Researcher: One loop asparagine on our target, a YraN family protein from Bacteroidota, touches both chains of this antibody Fv.

The target is: MDYRLYEKHAAAYLRNNHCEVLAENYRRSRTQIDVVARKNGVLIVAEVKYRKHGGLPEGLISHGQKERIHREIGPLMVKYHCNEWQLLLFFYRAKSFVPEIIDLEC

The starting Fv is: VH: QVQLVQSGAEVKKPGESVKVSCKASGYTFTRSAMHWVRQAPGQGLEWMGWIYSGDGVTQYNEKFKGRVTITADKSTSTAYMELSSLRSEDTAVYYCARLRGSGAYWGQGTTVTVSS VL: DIQMTQSPSSLSASVGDRVTITCKASQNINSYLAWYQQKPGKAPKLLISSTNIRQSGVPSRFSGSGSGTDFTLTISSLQPEDFATYFCQQENRFPYTFGQGTKVEIK

Predicted structure:
């Protein structure tokens, strides 16, 4: 299964929910972010994960990955003129394009 | 139950500095930026700048760049705005605000009077 | 910087009147526009975000419309508590900027 299909689906989902998609596959330094979007002054950082089998696992995003993403939040808020942020996980299962969407800081 | 509580009114002389505090509660301080907006008597609102407390990054309105310093203390959930080299035209109410698209929260305002 | 220009600067109206306030941006701000109400001695209160999204607790007589550069706040039937100053604000790009305000007074 091509994981890029799920990344494209997540970006389209955000567009269909009135978000302005600002970047896909954003890279800076050692940090990669699957989708960057904004809605109403809120920066949305979305990570896409796929698992063929099983439930929602703990540790889909490591503490280290979250820390790297957090270091990019301030610069992204400046770049894209946002004053608030969300970190979302789009979790997909076997052959389904219906994601489970989790606010990782909630 | 988001609350922004600002420090009390100040009377200053030209050339002095003022530092206004804004204590936030009812939300995770590092999840949003804190903005500073002022309003001179009988005038409109003027955006001064903001700070993101998560990493300390700031943005300033160029009108105030060089005279304004915005800081934050994560341990006390408190933002500060310091305006230096005060002039009589700096007489205004200074607000801290959490500005977001679906809602906004403003402090009660801090009146700063600059007079000889 | 994006300049926000409101019209009119002030108006006089009676209770029950329909009031229209316009706001023009100096460049395209898409739909990233907010409307605030401010009464003397009080902090601004957000009424409408994203051009037309009414905030919780805001009466339905308040509505917003527009896109791009031209925006309108409408009060369909003015009430005694609506006599205030109204500001638009763009949230598209830093520095965020405000219109100069429209004072709505008793006729």
């Amino acid at each position: 299964m091509d994981y890029r299909l799920y990344e494209k689906h997540a970006a389209a989902y955000l567009r269909n929910n009135h978000c302005e998609v600002l970047a896909e596959n954003y890279r800076r330094s050692r940090t990669q972010i699957d989708v960057v979007a904004r809605k109403n002054g809120v920066l949305i950082v979305a990570e896409v994960k796929y698992r063929k089998h099983g439930g929602l696992p703990e540790g889909l995003i490591s503490h280290g990955q979250k820390e790297r993403i957090h270091r990019e939040i301030g610069p992204l808020m400046v770049k894209y003129h946002c004053n608030e942020w969300q970190l979302l996980l789009f979790f997909y299962r076997a052959k389904s394009f219906v994601p489970e969407i989790i606010d990782l800081e909630c | 139950q988001v609350q922004l509580v600002q420090s009390g009114a100040e009377v200053k002389k030209p050339g002095e500095s003022v530092k206004v505090s804004c204590k936030a509660s009812g939300y995770t301080f590092t999840r949003s930026a804190m903005h500073w907006v002022r309003q001179a008597p009988g005038q409109g609102l003027e955006w001064m700048g903001w700070i993101y407390s998560g990493d300390g990054v700031t943005q300033y309105n160029e009108k105030f760049k060089g005279r304004v310093t915005i800081t934050a203390d994560k341990s006390t959930s408190t933002a500060y705005m310091e305006l230096s080299s005060l002039r009589s035209e700096d007489t205004a109410v200074y607000y801290c605000a959490r500005l977001r698209g679906s809602g906004a929260y403003w402090g009660q305002g801090t009146t700063v009077t600059v007079s000889s | 910087d994006i300049q926000m220009t409101q019209s009119p600067s002030s108006l006089s109206a009676s209770v029950g009147d329909r009031v229209t306030i316009t706001c023009k941006a100096s460049q395209n701000i898409n739909s990233y526009l907010a409307w605030y109400q401010q009464k003397p001695g009080k902090a601004p209160k957000l009424l409408i975000s994203s051009t037309n999204i009414r905030q919780s607790g805001v009466p339905s007589r308040f509505s917003g419309s527009g896109s791009g550069t031209d925006f309108t706040l409408t009060i369909s039937s003015l009430q005694p508590e609506d006599f205030a100053t109204y500001f638009c604000q763009q949230e598209n790009r830093f520095p965020y900027t405000f219109g100069q305000g429209t004072k709505v007074e008793i006729k």

Modeller: All structures and outcomes here are computed predictions, and real binding may differ. Numbering is sequential along each chain. I label binder residues heavy or light; the others are the target's.

Researcher: Round one changes heavy Gln59 to Val in CDR-H2 and heavy Leu99 to Thr in CDR-H3. The glutamine rests on Val78, and the leucine's backbone hydrogen-bonds to Asn83. Does this variant hold on more tightly?

Modeller: Seemingly yes, by prediction, and it becomes the baseline. Valine still meets Val78, threonine bonds to Asn83, and heavy Trp50 gains a bond to the Cys82 backbone. A small hydroxyl probably suits this polar spot, though neither change is tested alone.

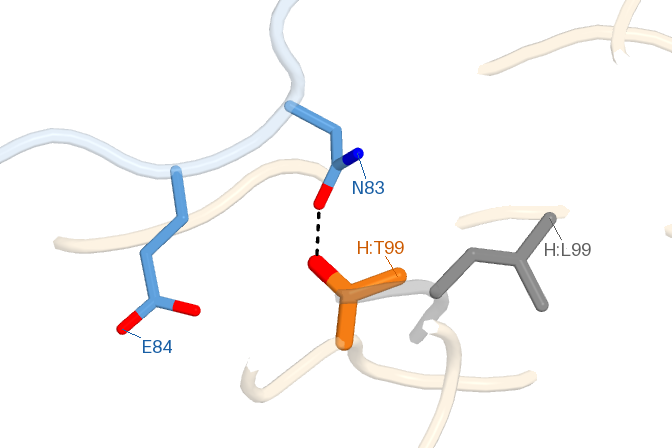
Heavy Leu99 to Thr near Asn83 and Glu84, with the old side chain gray, the new orange and target residues blue. Dashes in these pictures mark polar contacts in a single prediction; a bond that most other predictions lack is treated as absent in the text.

Researcher: Light Glu91, in CDR-L3, only grazes Arg38, Asn40, His81 and Asn83. Following light Glu91 to Asn, how does binding compare?

Modeller: It is predicted to be better, and the change stays. Asparagine also makes only glancing contacts at this stage, so these don't explain the gain. Perhaps it avoids burying a poorly paired charge.

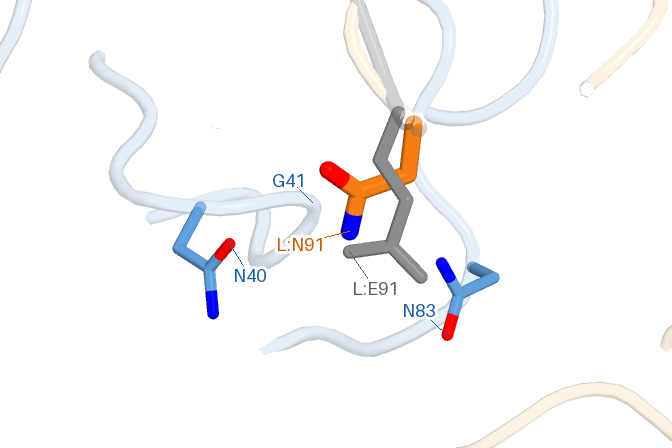
Light Glu91 to Asn near Asn40, Gly41 and Asn83.

Researcher: Next come heavy Gly54 to Pro, heavy Val57 to Thr, light Ser50 to Trp and light Asn92 to Tyr. The glycine has no steady partner, the valine touches Gly74 and Val78, the serine bonds to Asn40, and the asparagine to Arg38. Is binding lower or higher?

Modeller: Higher, as modelled, and all four join the baseline. Tryptophan lies against Lys39 and Asn40, while tyrosine leans on Arg38 and keeps the backbone bond. Threonine retains Gly74, and proline stays clear. Broader aromatic packing may help, but the credit can't be divided.

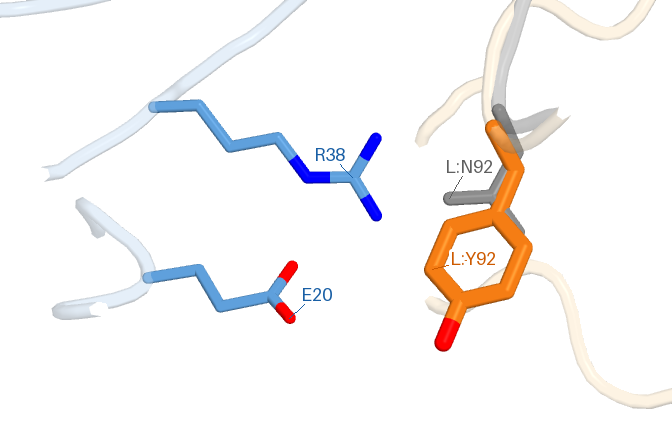
Light Asn92 to Tyr near Glu20 and Arg38.

Researcher: Heavy Phe29, in CDR-H1, has no lasting target contact. True or false: heavy Phe29 to Glu weakens binding.

Modeller: False; predicted binding barely shifts, and the baseline stands. Glutamate doesn't engage the target either, which is probably why.

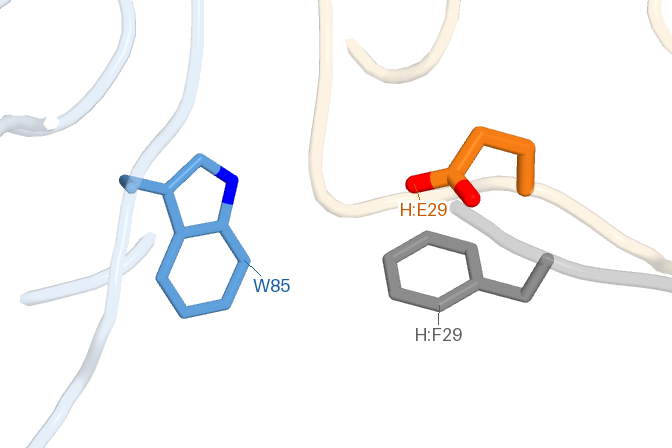
Heavy Phe29 to Glu, shown with Trp85.

Researcher: Take heavy Phe29 to Leu, heavy Tyr52 to Ile, light Asn30 to Asp and light Asn91 to Gly. The CDR-H2 tyrosine nestles against helix residues Ile73, Gly74 and Met77, and both touches and bonds to Trp85. Light Asn30 skims Glu20, and light Asn91 now bonds to Asn40. Would binding differ?

Modeller: Yes, it is expected to be far weaker. Isoleucine keeps only Met77, glycine loses the Asn40 bonds, and the other two find no partner. Both losses plausibly contribute.

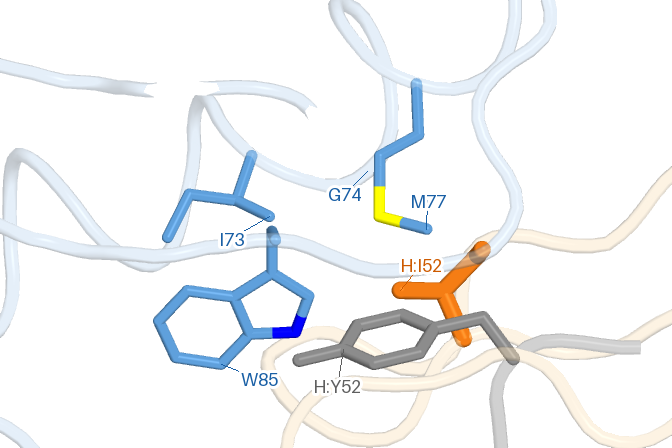
Heavy Tyr52 to Ile near Ile73, Gly74, Met77 and Trp85.

Researcher: Is complex formation favoured or disfavoured by light Tyr92 to Gln, replacing the ring beside Arg38?

Modeller: Neither, in the prediction, so the tyrosine stays. Glutamine gives up the packing but preserves the backbone bond to Arg38, suggesting the ring is dispensable.

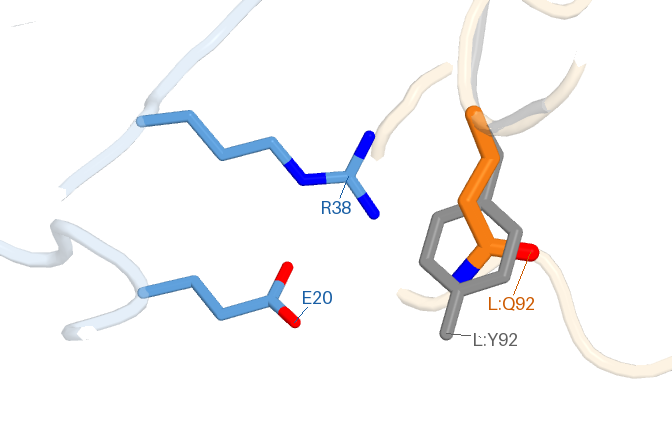
Light Tyr92 to Gln near Glu20 and Arg38.

Researcher: Heavy Ala33 sits against Asn83, their backbones bonded. With heavy Ala33 to Met, plus light Tyr92 to Ile beside Arg38, is the hold tighter?

Modeller: Seemingly not; the modelled grip loosens. Both keep their backbone bonds and methionine reaches Met77, but heavy His35 loses a bond to Asn83, and heavy Thr99 one to Glu84. The larger methionine may crowd its neighbours, though isoleucine could contribute.

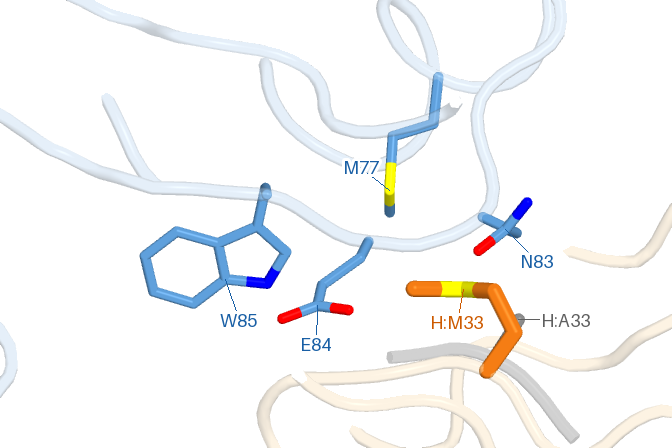
Heavy Ala33 to Met near Met77, Asn83, Glu84 and Trp85.

Researcher: Light Arg93 lies against His81. How does light Arg93 to Pro compare with the baseline?

Modeller: Its computed binding is worse. Proline still touches His81, but light Tyr92 loses its backbone bond to Arg38, and light Asn91 its bond to the Asn40 backbone. Proline's rigidity probably distorts CDR-L3.

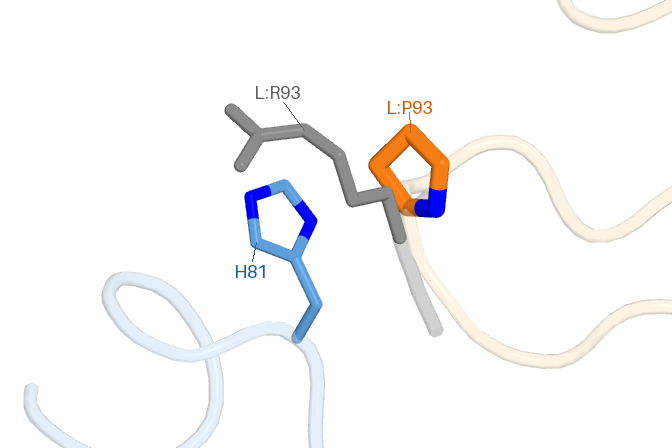
Light Arg93 to Pro near His81.

Researcher: Now heavy Thr57 to Arg, heavy Thr99 to Leu, light Trp50 to Ser and light Asn91 to Gln. In order, the old residues touch Gly74, bond to Asn83 and Glu84, cover Lys39 and Asn40, and bond to Asn40. Is binding lower or higher?

Modeller: Lower, by prediction. Arginine adds Pro75 and Val78, and serine bonds to Asn40, but leucine keeps just a backbone bond to Asn83 and glutamine makes none. The lost polar bonds may outweigh the added helix contact.

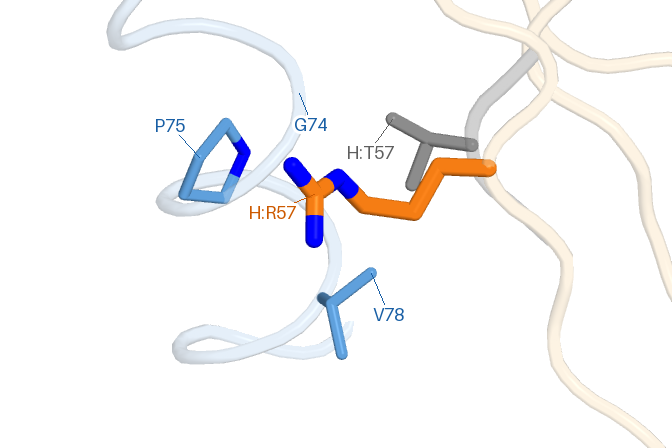
Heavy Thr57 to Arg near Gly74, Pro75 and Val78.

Researcher: Light Tyr32, in CDR-L1, bonds to Glu20 and Arg38 and lies along Arg38, Lys39 and Asn40. True or false: light Tyr32 to Gln, with light Arg93 to Gln beside His81, weakens binding.

Modeller: False; modelled binding hardly moves, and the baseline remains. The first glutamine touches only Asn40, and the second keeps His81. The tyrosine's many contacts apparently add little.

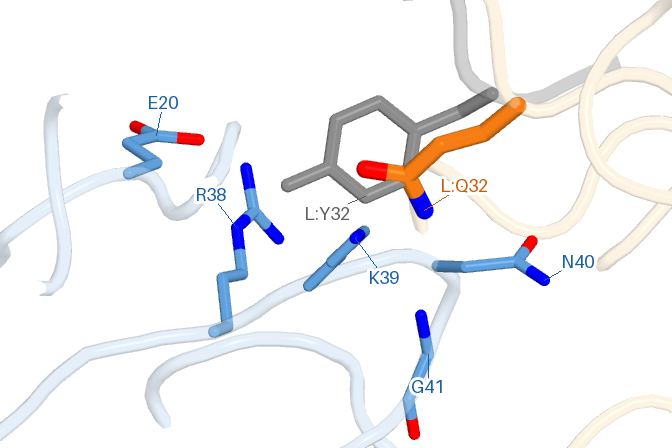
Light Tyr32 to Gln near Glu20, Arg38, Lys39 and Asn40.

Researcher: At those same positions, take light Tyr32 to Leu and light Arg93 to Gly. Add light Asn30 to Arg near Glu20, and heavy Thr99 to Leu, replacing the partner of Asn83 and Glu84. Would it bind differently?

Modeller: Yes, far more weakly, the prediction says. Arginine pairs with Glu20 but approaches the like-charged Arg38. Light Leu32 and light Gly93 scarcely reach the target, and heavy Leu99 drops the Glu84 bond. Several costs probably accumulate.

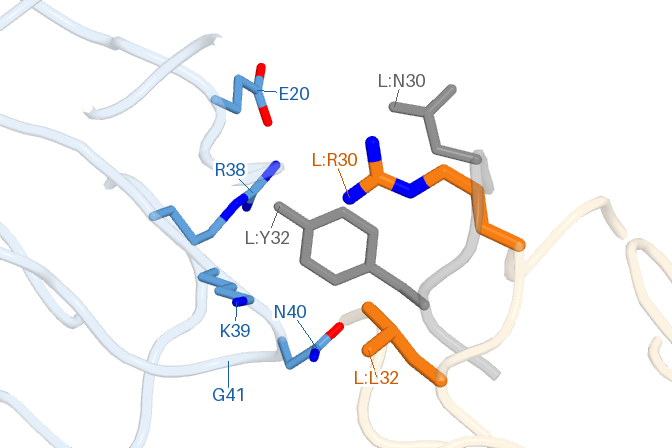
Light Tyr32 to Leu and light Asn30 to Arg near Glu20, Arg38 and Asn40.

Researcher: Light Tyr96 bonds to Asn83, as heavy Thr99 does, and to the His81 backbone. Do heavy Thr99 to Val and light Tyr96 to Met favour or disfavour the complex?

Modeller: They are predicted to disfavour it. Neither replacement hydrogen-bonds to the target, and heavy His35 also loses its Asn83 bond. Both changes remove a hydroxyl, which likely unravels this polar network.

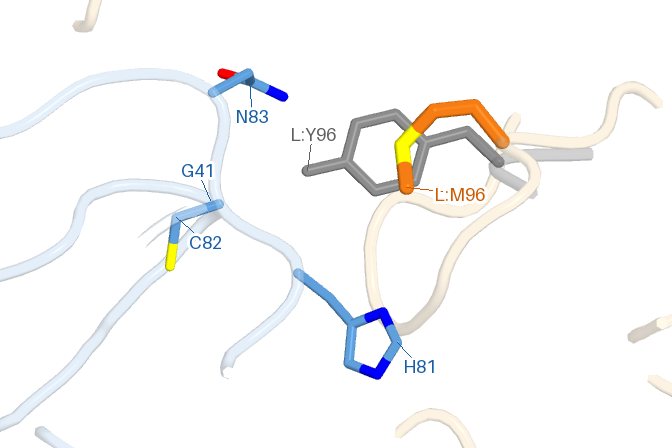
Light Tyr96 to Met near Gly41, His81, Cys82 and Asn83.

Researcher: Light Trp50, in CDR-L2, covers Lys39 and Asn40. Does light Trp50 to Gln hold more tightly?

Modeller: Seemingly not; the computed grip stays similar, and tryptophan is kept. Glutamine touches Asn40 and bonds to its backbone, perhaps offsetting the lost packing.

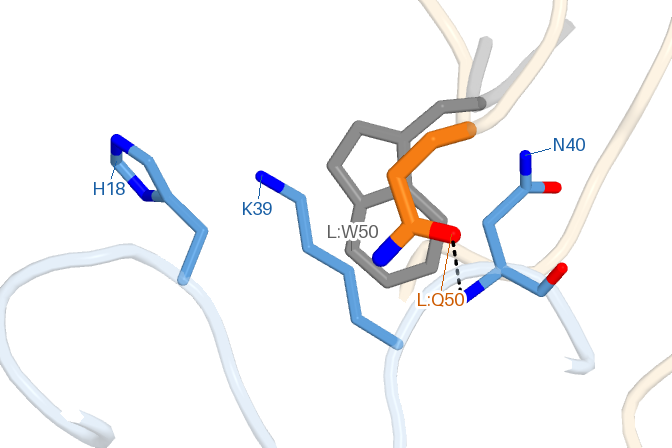
Light Trp50 to Gln near His18, Lys39 and Asn40.

Researcher: Light Phe94 contacts Val78, His81 and Cys82. After light Phe94 to Leu, how does the design compare?

Modeller: It is expected to bind comparably, leaving the baseline unchanged. Leucine retains only the packing and backbone bond with His81, which may be enough.

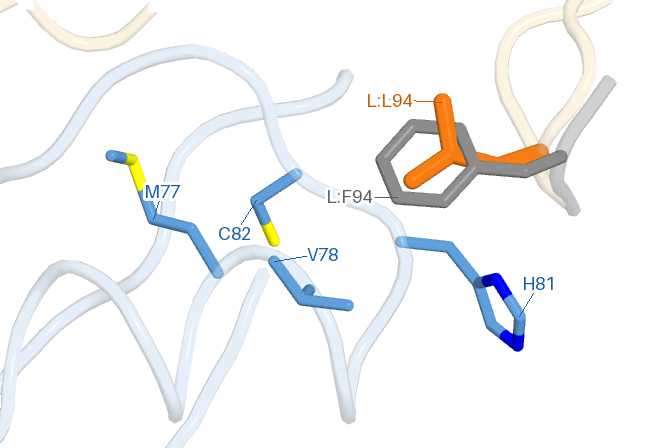
Light Phe94 to Leu near Met77, Val78, His81 and Cys82.

Researcher: Consider heavy Arg31 to Lys, heavy Tyr52 to Ser, heavy Thr58 to Val and light Tyr96 to Phe. The arginine salt-bridges Asp103 and meets Trp85 and Glu105, and the threonine brushes Val78. The heavy tyrosine spans the helix and Trp85, while the light one bonds to His81 and Asn83. Is binding lower or higher?

Modeller: Far lower, as computed. Lysine keeps the Trp85 backbone bond but loses Asp103, serine hardly reaches the helix, valine sits clear, and phenylalanine lacks the bonding hydroxyl. Losing both tyrosines is a likely cause, though not isolated.

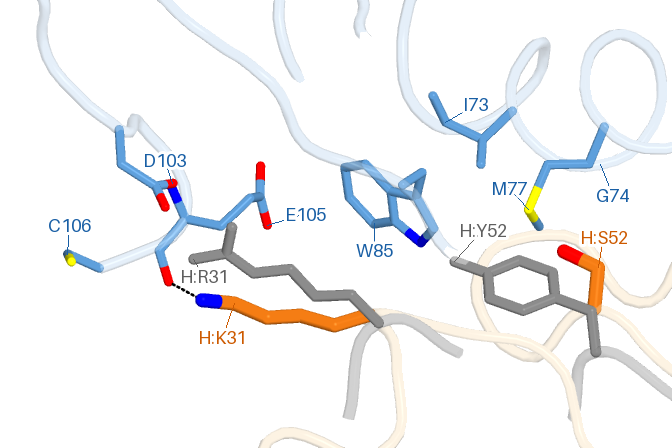
Heavy Arg31 to Lys and heavy Tyr52 to Ser near Met77, Trp85, Asp103 and Glu105.

Researcher: True or false: heavy Tyr52 to Asp alone, replacing that ring between the helix and Trp85, makes a weaker binder.

Modeller: True, it is predicted to be much weaker. Aspartate finds no stable contact, and the antibody shifts on the target. This round isolates the position: a short, charged side chain seems ill suited to this largely nonpolar patch.

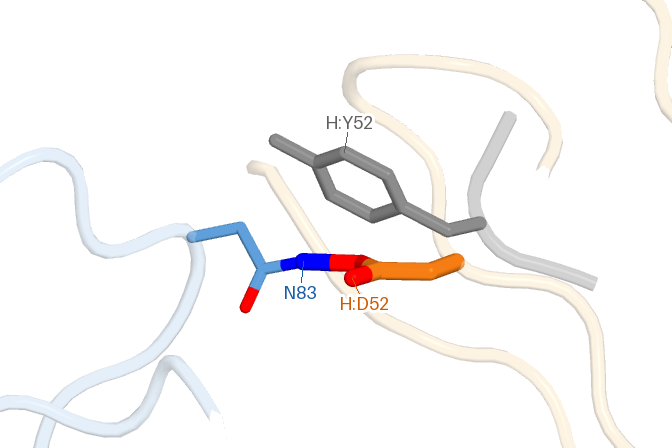
Heavy Tyr52 to Asp, shown with Asn83, with the old binder laid onto the new pose.

Researcher: Now heavy Tyr52 to Phe on that patch, heavy Asp55 to Asn, heavy Thr99 to Arg and light Phe94 to Trp. The aspartate skims Gly74 and Pro75, the threonine bonds to Asn83 and Glu84, and light Phe94 meets Val78, His81 and Cys82. Would binding differ?

Modeller: Yes, it is modelled as weaker. Heavy Phe52 keeps the packing without the Trp85 bond, and arginine turns to Asn40. Asparagine grazes Gly74, while tryptophan covers His81 through Asn83. The missing hydroxyl bonds may be responsible, though added bulk could matter.

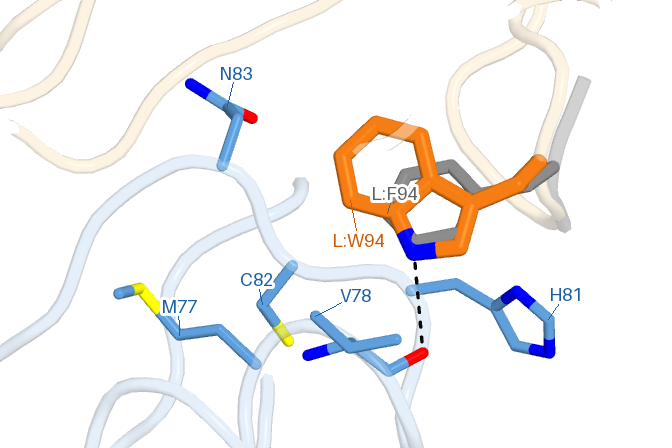
Light Phe94 to Trp near Val78, His81, Cys82 and Asn83.

Researcher: Take heavy His35 to Tyr, heavy Tyr52 to Pro, light Arg93 to Leu and light Phe94 to Ile. The histidine bonds to Asn83, heavy Tyr52 to Trp85, and both light residues touch His81. Is the complex favoured or disfavoured?

Modeller: Strongly disfavoured, by prediction. No reliable arrangement emerges, so contacts can't explain it. Crowding at Asn83 and losing the ring beside Trp85 are plausible guesses.

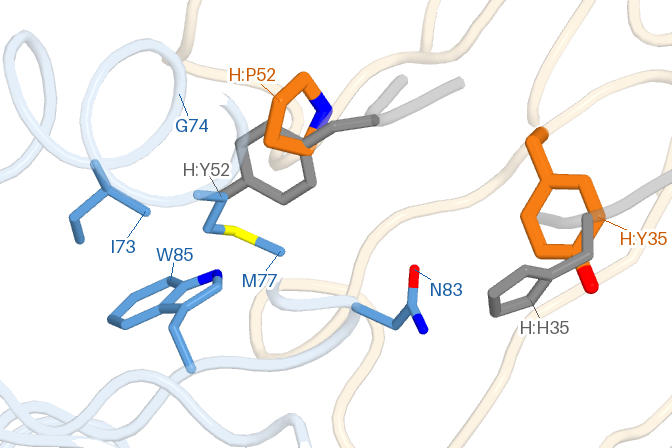
Heavy Tyr52 to Pro and heavy His35 to Tyr, shown with Met77, Asn83 and Trp85.

Researcher: Which design is best overall?

Modeller: The baseline from round three, predicted to bind far better than the start, with a confidently modelled interface. It carries heavy Pro54, heavy Thr57, heavy Val59, heavy Thr99, light Trp50, light Asn91 and light Tyr92.

Its sequence is: VH: QVQLVQSGAEVKKPGESVKVSCKASGYTFTRSAMHWVRQAPGQGLEWMGWIYSPDGTTVYNEKFKGRVTITADKSTSTAYMELSSLRSEDTAVYYCARTRGSGAYWGQGTTVTVSS VL: DIQMTQSPSSLSASVGDRVTITCKASQNINSYLAWYQQKPGKAPKLLISWTNIRQSGVPSRFSGSGSGTDFTLTISSLQPEDFATYFCQQNYRFPYTFGQGTKVEIK

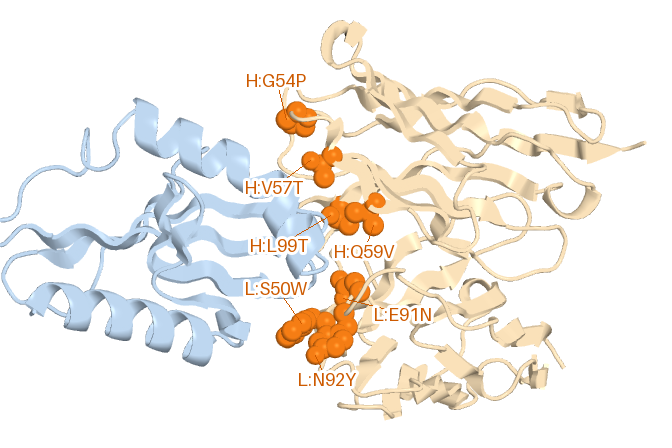
The whole final complex, target pale blue and binder pale orange, with side chains that differ from the start as orange spheres.

Researcher: What does this target want from a binder?

Modeller: Most clearly, the predictions favour heavy Tyr52, with its ring against the helix and a hydrogen bond to Trp85. Around Asn83 they favour a small heavy Ala33 and the polar partners heavy His35, heavy Thr99 and light Tyr96, although that evidence comes from combined changes. Near Asn40 they prefer neutral light Asn91 to glutamate.

There is latitude at light Tyr32, light Trp50, light Tyr92 and light Arg93, which tolerate glutamine, and at light Phe94, which tolerates leucine. The predictions argue against putting proline in place of light Arg93, adding bulk or removing hydroxyls around Asn83, and giving up the aromatic ring beside Trp85.